# Single substitutions in a nanobody against an Aequorivita DUF4270 family protein

Target, a DUF4270 family protein from Aequorivita (possibly one domain of it): MMRLFFLLSLPLFFQACSDGDIIVTTFNFEDAKLNSCGDVGNYVFYKENTRVFESLSLKLSTSDTLYRKEGISTYPLSANTNFANYRSYDGVLGNNYFCNSIPPTYPNIQADYLAVSGTADVIVTYKYDDPLPKSSGGSNDSGLNYQSRNTLKINLQIILRDVVFVSGDKQIIQETLDMGTIENFRTIEITP

Starting nanobody (VHH): EVQLAESGGGLVEPGGSLRLSCAASGRTFSIFLMGWGRQAPGKQRELVATIFAGGTTHYVDSVKGRFTISRDNAKNTVYLQMNSLKPEDTAVYYCNALVEDYNGEELNSWGQGTQVTVSS

Modelled complex:
Amino acid sequence: MMRLFFLLSLPLFFQACSDGDIIVTTFNFEDAKLNSCGDVGNYVFYKENTRVFESLSLKLSTSDTLYRKEGISTYPLSANTNFANYRSYDGVLGNNYFCNSIPPTYPNIQADYLAVSGTADVIVTYKYDDPLPKSSGGSNDSGLNYQSRNTLKINLQIILRDVVFVSGDKQIIQETLDMGTIENFRTIEITP
Amino acid sequence: EVQLAESGGGLVEPGGSLRLSCAASGRTFSIFLMGWGRQAPGKQRELVATIFAGGTTHYVDSVKGRFTISRDNAKNTVYLQMNSLKPEDTAVYYCNALVEDYNGEELNSWGQGTQVTVSS
């Protein structure tokens, strides 16, 4: 067993004795798109880095309809509810890897870090479409405004905070981990 | 399967005020938002104000600062307080509710409308 300290001037170990390895690493998912599937009771959010065969995923088992309330909702992460996983694999994830009800048999998971503490902030924003420009000839305000005002776009951002990922005796600590934004997580047309 | 009942329309002078009410009944637990649309003569219906289940409100620019939407969650009733009324506010005002079906798809319901006339 080897202690691994990646220091960024972290002065204070609040524990006098360390019981495991602390790994400080940089997650590189900046180019990956945040995706989602599932529904109330089983929302799934995920990103994949296909160059290194890694994923970052969040499963929320809340009974809330996530988009029903604009603003920030905060969900505790644990090994028992609301699961966040950082994983590496021995191959490329196939389509619907996270969204299938039947676990796939390939690729194999090589490392699986589960969040045992921290939170997920779900940030919901409501936007109406911008008004369309006036068409040529002038008096189209009510038609154009009506059309653009009847579409609600719901965007959803996920930020993980103060997360401790654990795999066996290894730990990865992340103060802030922005999973990204899903634009148009829902689009609602209000037909006249 | 949500029923909407509007009331409170009428005739008012420019600069006056009216308060519209809309009561929802039926499967009210499935309501995602409620709101008001209006249709002026010779124009298409436009959405005027909405209030979401979480309390967020939205208004078209032409009524901001003059109209206020509010709701009584216990009664599934929304109100539109209309102040500083102008002749161009003359329209039939329709209550709107957006409901969620069993598949998670959002469906509109519209009321029968109440006439608002702003005239000398």
């Amino acid at each position: 067993m080897m202690r691994l300290f990646f220091l960024l001037s972290l002065p204070l170990f609040f524990q006098a004795c360390s019981d495991g390895d602390i790994i400080v690493t940089t997650f590189n998912f900046e180019d990956a798109k945040l995706n989602s599937c599932g529904d109330v009771g089983n929302y799934v959010f995920y990103k994949e880095n296909t160059r290194v065969f890694e994923s970052l995923s969040l499963k929320l088992s809340t009974s809330d309809t996530l988009y029903r309330k604009e603003g920030i909702s905060t969900y505790p992460l644990s090994a028992n509810t609301n699961f966040a996983n950082y994983r590496s694999y021995d191959g490329v994830l196939g389509n619907n890897y996270f969204c299938n009800s039947i676990p796939p048999t390939y690729p194999n998971i090589q490392a699986d870090y589960l969040a045992v503490s921290g939170t997920a902030d779900v940030i919901v924003t409501y936007k109406y479409d911008d008004p369309l420009p006036k068409s040529s000839g002038g008096s189209n305000d009510s038609g154009l405004n009506y059309q653009s005002r009847n579409t609600l776009k719901i965007n959803l951002q996920i930020i993980l905070r103060d997360v401790v990922f654990v795999s066996g005796d290894k730990q990865i600590i992340q103060e802030t981990l922005d999973m990204g934004t899903i634009e148009n997580f829902r689009t609602i047309e209000i037909t006249p | 399967e949500v029923q909407l009942a509007e009331s409170g329309g009428g005739l008012v002078e420019p600069g006056g005020s009216l308060r519209l009410s809309c009561a929802a009944s039926g499967r009210t637990f499935s309501i995602f938002l409620m709101g008001w649309g209006r249709q002026a003569p010779g124009k298409q219906r436009e959405l005027v104000a909405t209030i979401f289940a979480g309390g967020t409100t939205h208004y078209v620019d032409s009524v901001k600062g003059r109209f206020t939407i509010s709701r009584d969650n216990a009664k599934n009733t929304v109100y539109l307080q209309m102040n500083s009324l102008k002749p161009e506010d003359t329209a039939v005002y329709y209550c709107n509710a957006l409901v969620e079906d069993y598949n998670g798809e959002e469906l509109n319901s519209w009321g029968q409308g109440t006439q608002v006339t702003v005239s000398s």

The site on the target combines strand residues, mostly aromatic or aliphatic (Y126, Y128, N150, L152, I154, I188 and I190), with a more polar set of loop residues (Y67, R68, K69, E70, D130, T191 and P192). In the starting model, the binder's CDR1 lies against target Y67, R68 and nearby hydrophobic side chains, while CDR2 covers Y126 and Y128. CDR3 reaches target Y67, R68 and I188, and the framework meets the stretch from I190 to P192. Numbering is sequential along each chain and follows no antibody scheme.

All structures and effects described here come from computation, and none has been measured experimentally. Each variant adds one substitution to the baseline, the best design up to that point.

## 1. E to F at position 106

Binder E106, in CDR3, rests against target I188. With phenylalanine here, the predicted effect is positive, and the variant becomes the baseline. F106 keeps the contact with I188, and elsewhere binder T56 comes to touch target E70. An aromatic ring is probably a better partner for the nonpolar isoleucine than a carboxylate, which is costly to shield from water.

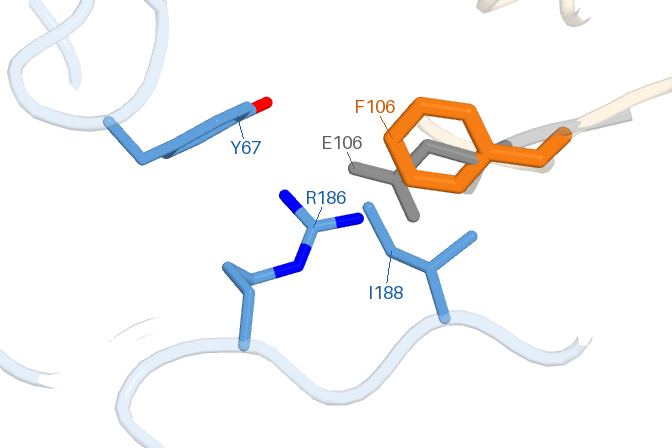
E to F at position 106, with the old side chain in gray, the new one in orange and target Y67, R186 and I188 in blue. In every panel, a dashed line is a polar contact in that particular model; the description keeps to bonds found in a majority of the models.

## 2. T to I at position 50

Isoleucine replaces binder T50, a CDR2 residue that forms a hydrogen bond with target Y128. Predicted affinity is essentially unchanged, and the baseline keeps threonine. I50 makes nonpolar contact with Y128, but binder F52 loses its own contact with that ring, so the gain and the losses may cancel.

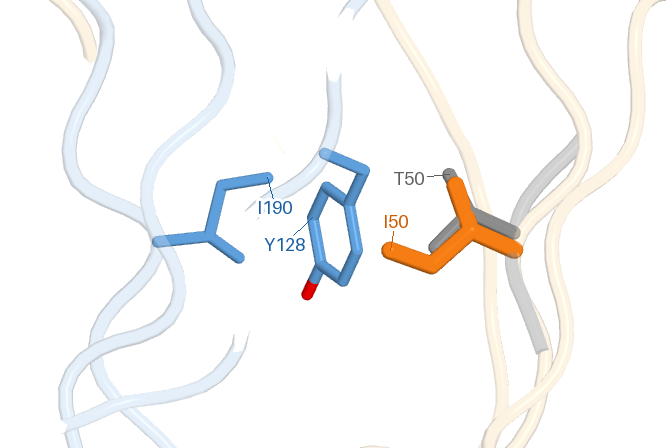
T to I at position 50, with target Y128 and I190.

## 3. G to L at position 54

Binder G54, in CDR2, only grazes target R68. The leucine variant is predicted to bind far worse and is dropped. It cannot be placed reliably on the target, so its contacts are unknown. There may be no room for a side chain beside the target loop, or CDR2 may need a backbone shape that glycine adopts more easily.

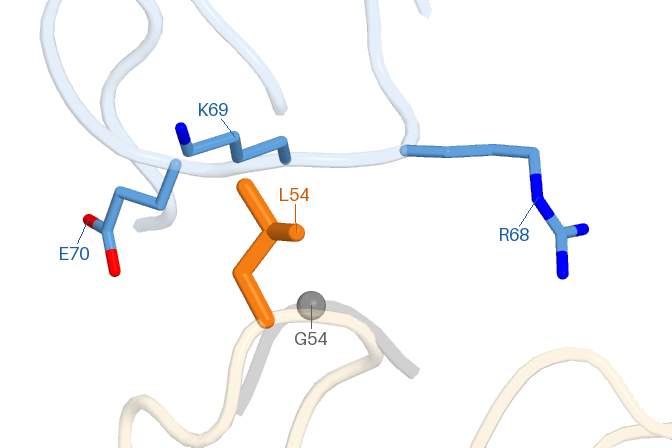
G to L at position 54, overlaid on the baseline pose, with target R68, K69 and E70.

## 4. F to L at position 52

The ring of binder F52, in CDR2, sits against target Y126, Y128 and L152. Predicted affinity falls when leucine takes its place, so F52 stays. The variant's binding geometry is uncertain. Leucine is still hydrophobic, which suggests that the tyrosines favor the broad, flat surface of an aromatic partner.

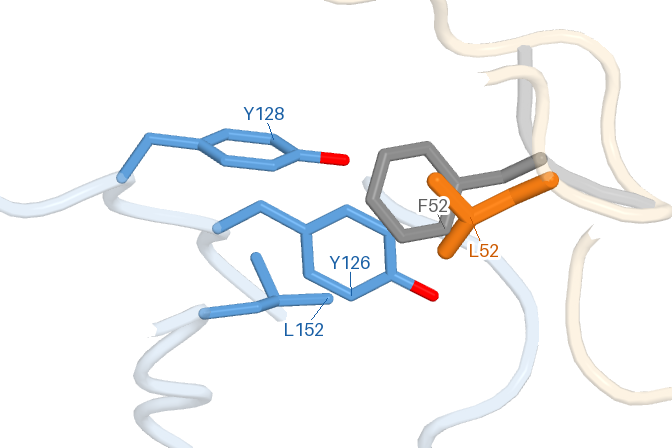
F to L at position 52, with target Y126, Y128 and L152.

## 5. F to D at position 106

Aspartate replaces binder F106, which contacts target I188. The substitution is predicted to be harmful and is not kept. No dependable model of the complex emerges, but both acidic residues examined here rank below phenylalanine, consistent with a preference for nonpolar surface next to I188.

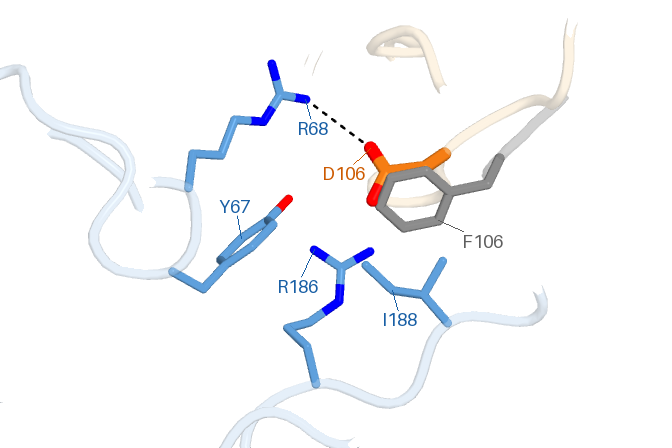
F to D at position 106, with target Y67, R68, R186 and I188.

## 6. F to Y at position 32

Binder F32, in CDR1, nestles among target Y67, R68, L152 and I188, and tyrosine adds a hydroxyl to its ring. The predicted effect is strongly negative, and F32 is retained. The variant's position on the target is unresolved. The hydroxyl may crowd this largely hydrophobic pocket or be buried without a hydrogen-bonding partner.

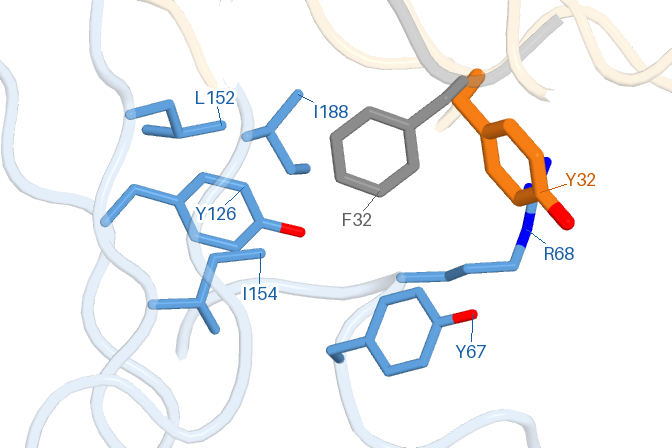
F to Y at position 32, overlaid on the baseline pose, with target Y67, R68, Y126, L152, I154 and I188.

## 7. T to I at position 56

In the baseline, binder T56 of CDR2 touches target E70. With isoleucine in its place, the nanobody is predicted to bind worse, and the baseline stands. The model is too uncertain to show new contacts. Plausibly, a small hydroxyl-bearing residue suits the neighboring carboxylate better than a larger hydrocarbon does.

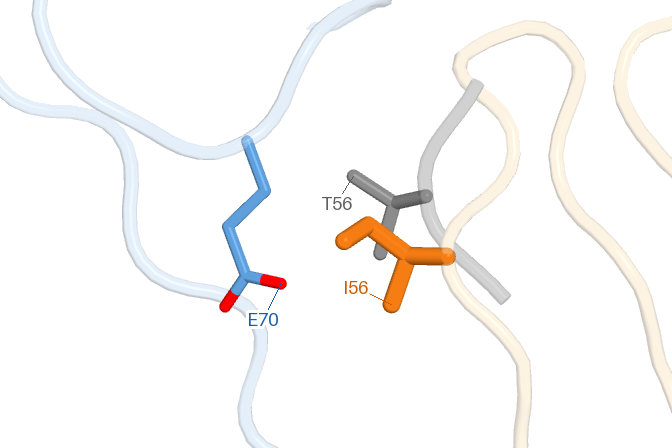
T to I at position 56, with target E70.

## 8. S to N at position 30

Asparagine replaces binder S30, a CDR1 residue in marginal contact with target R68. Predicted affinity rises, and N30 joins F106 in the baseline. The new side chain is just as marginal to R68, and binder T56 loses its contact with target E70. The contacts do not explain the improvement.

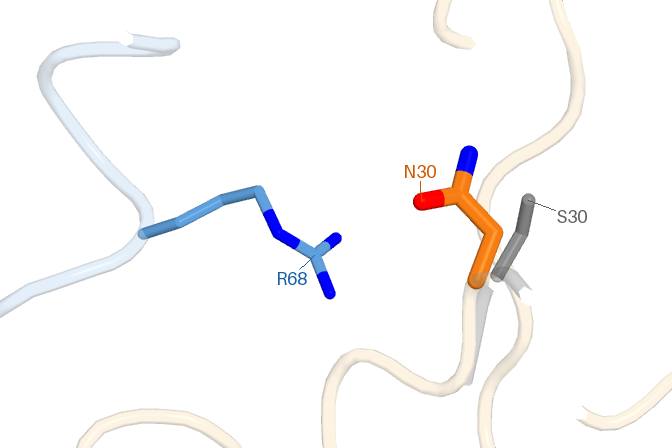
S to N at position 30, with target R68.

## 9. I to K at position 31

Binder I31, in CDR1, forms a hydrogen bond to target R68 through its backbone. Lysine here is predicted to be very harmful and is discarded. The variant has no well-defined placement on the target. Since lysine offers the same backbone, the cause may be indirect: isoleucine could support the shape of CDR1, or added positive charge could be unfavorable on a loop that binds an arginine.

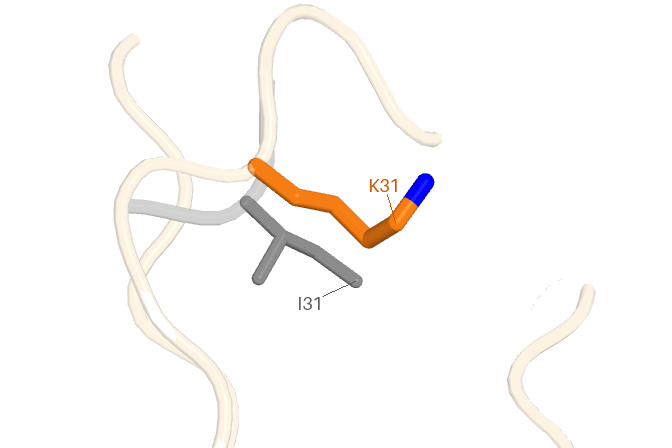
I to K at position 31, with no target residue near enough to be drawn.

## 10. F to L at position 32

Leucine replaces binder F32 in the pocket formed by target Y67, R68, L152 and I188. Predicted affinity falls sharply, so phenylalanine remains. No reliable contacts can be assigned. Together with the tyrosine variant, this suggests a closely fitted pocket, which leucine underfills and which has no place for an extra hydroxyl.

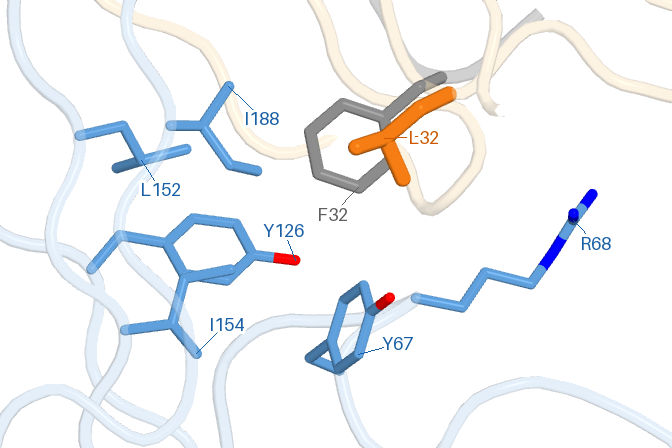
F to L at position 32, with target Y67, R68, Y126, L152, I154 and I188.

## 11. T to V at position 50

In the current baseline, binder T50 only brushes target Y128. Valine swaps its hydroxyl for a methyl group. The variant is predicted to bind far better and becomes the baseline, carrying N30 and F106 with it. V50 sits against Y128, and binder H58 gains close contact and a hydrogen bond with target D130.

Valine probably supplies nonpolar surface without crowding its neighbors, whereas the larger isoleucine cost binder F52 its contact with Y128. That comparison is tentative, because the two substitutions are made on different baselines.

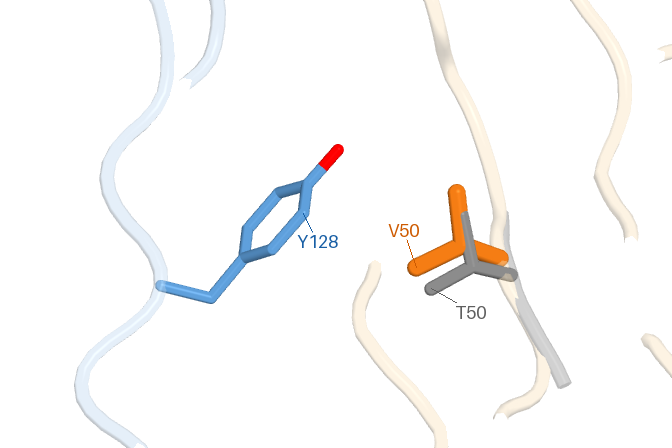
T to V at position 50, with target Y128.

## 12. E to N at position 100

Binder E100, in CDR3, forms a salt bridge with target R68 and lies against target Y67, to which it also hydrogen-bonds. Substituting asparagine has a large negative predicted effect, and E100 is kept. The resulting complex is poorly defined. A neutral amide cannot form the salt bridge, and the shorter side chain may also fail to reach Y67.

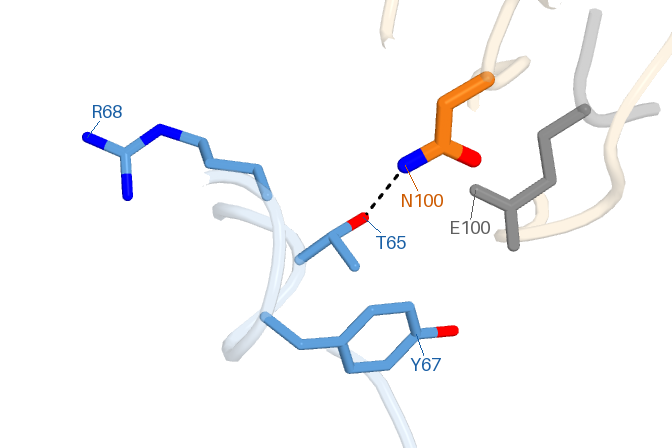
E to N at position 100, with target T65, Y67 and R68.

## 13. N to T at position 30

Threonine replaces binder N30, which makes only glancing contact with target R68. The nanobody is predicted to bind much worse, and the baseline keeps asparagine. T30 presses more closely against R68, but the hydrogen bond from the backbone of binder I31 to R68 disappears. Threonine branches next to the backbone and may shift the loop or the arginine, trading that bond for a less useful contact.

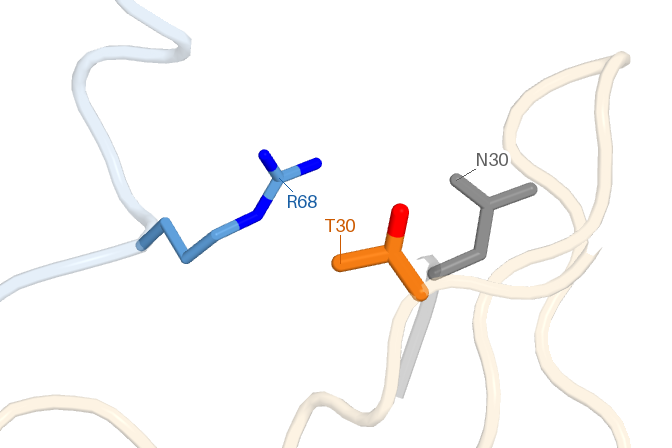
N to T at position 30, with target R68.

## 14. F to E at position 52

Glutamate replaces binder F52 against target Y126, Y128 and L152. Predicted affinity falls steeply, and the variant is set aside. E52 still touches the tyrosines and hydrogen-bonds to Y128, but it loses L152 and brings its negative charge close to target E70.

The nanobody also shifts on the site. The backbone of binder F29 gains a hydrogen bond to target R68, and binder F32 reaches target Y126, while binder R45, L47 and V50 part from target P192, N150 and Y128, respectively. Charge repulsion and loss of the ring probably outweigh the new contacts, in keeping with the milder penalty for uncharged leucine.

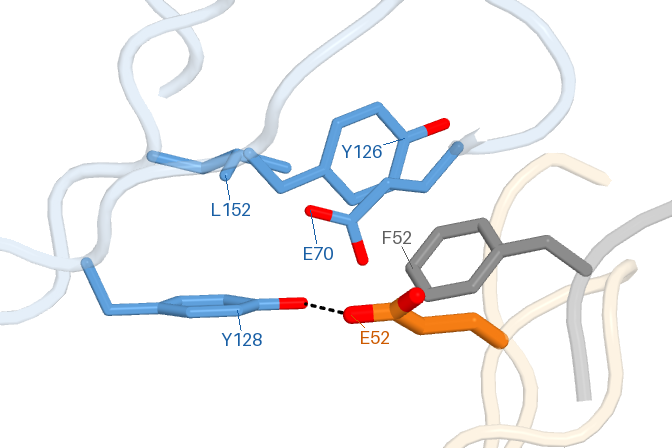
F to E at position 52, with target E70, Y126, Y128 and L152.

## 15. N to D at position 30

Binder N30, at the fringe of target R68, becomes the similarly shaped but negatively charged aspartate. The substitution is predicted to be harmless but brings no clear gain, so N30 stays. D30 also only skims R68, without forming a salt bridge, and binder H58 loses its close packing against target D130. Shape appears to matter more than charge here, since asparagine and aspartate fare alike while serine and threonine rank below asparagine.

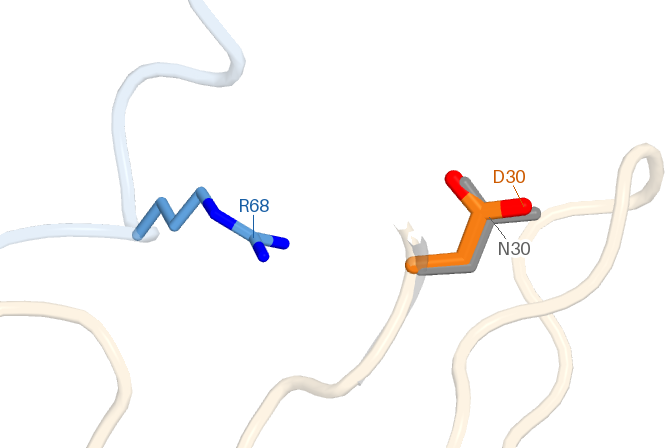
N to D at position 30, with target R68.

## 16. N to S at position 108

Binder N108, in CDR3, hydrogen-bonds to the backbone of target T191. With serine, the predicted effect is negative, and the baseline is unchanged. S108 makes no consistent contact with the target, and binder H58 loses both its hydrogen bond and its packing with target D130. Serine is probably too short to reach T191.

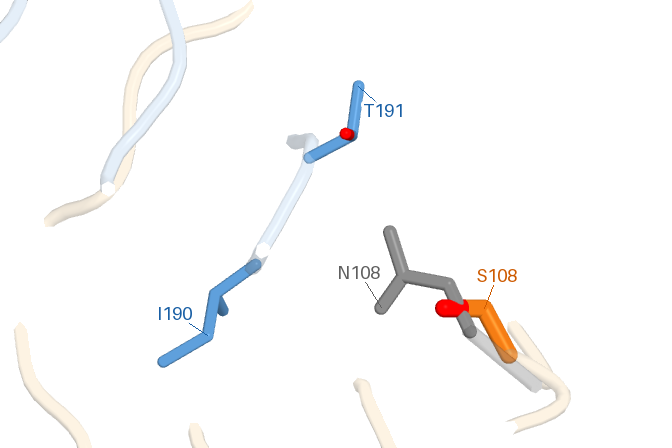
N to S at position 108, with target I190 and T191.

## Final design

The best design overall is variant 11: EVQLAESGGGLVEPGGSLRLSCAASGRTFNIFLMGWGRQAPGKQRELVAVIFAGGTTHYVDSVKGRFTISRDNAKNTVYLQMNSLKPEDTAVYYCNALVEDYNGEFLNSWGQGTQVTVSS

It carries S to N at position 30, T to V at position 50 and E to F at position 106. It is predicted to bind far better than the starting nanobody, and its interface is modelled with confidence.

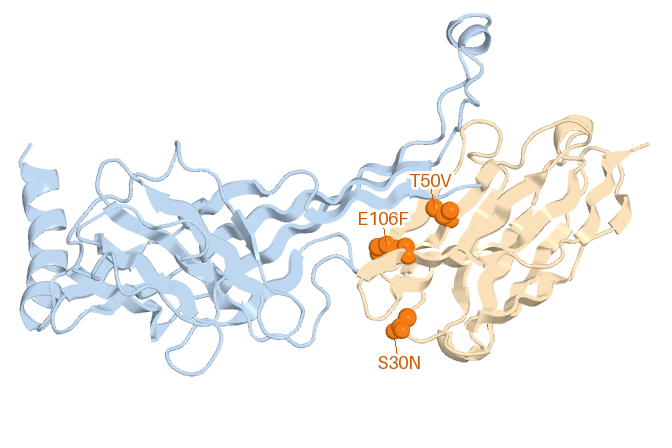
The whole final complex, with the target in pale blue, the binder in pale orange and the side chains that differ from the start as orange spheres.

## What the predictions favor at this site

The predictions favor closely fitted nonpolar side chains over the target's strands. Phenylalanine is preferred at binder position 32, among target Y67, R68, L152 and I188, at position 52, against Y126, Y128 and L152, and at position 106, beside I188. Position 50 does best with a compact valine next to target Y128. Binder R45, L47, L98 and W110 cover the area around target I190 and P192, although no variant tests them.

Polar contacts complete the modelled interface. Position 100 favors glutamate, which reaches both target R68 and Y67, and position 108 favors asparagine, which reaches the backbone of T191. In the final model, binder T56 and H58 hydrogen-bond to target E70 and D130, respectively, and the backbones of binder I31 and G54 hold target R68. Around that arginine, the predictions support keeping I31 and G54, with asparagine or aspartate at position 30.

The predictions argue against acidic residues at binder positions 52 and 106, leucine in place of the rings at 32 and 52, and an added hydroxyl at 32. They also disfavor threonine at 30, lysine at 31, bulky hydrophobic residues at 54 and 56, and shorter neutral side chains at 100 and 108.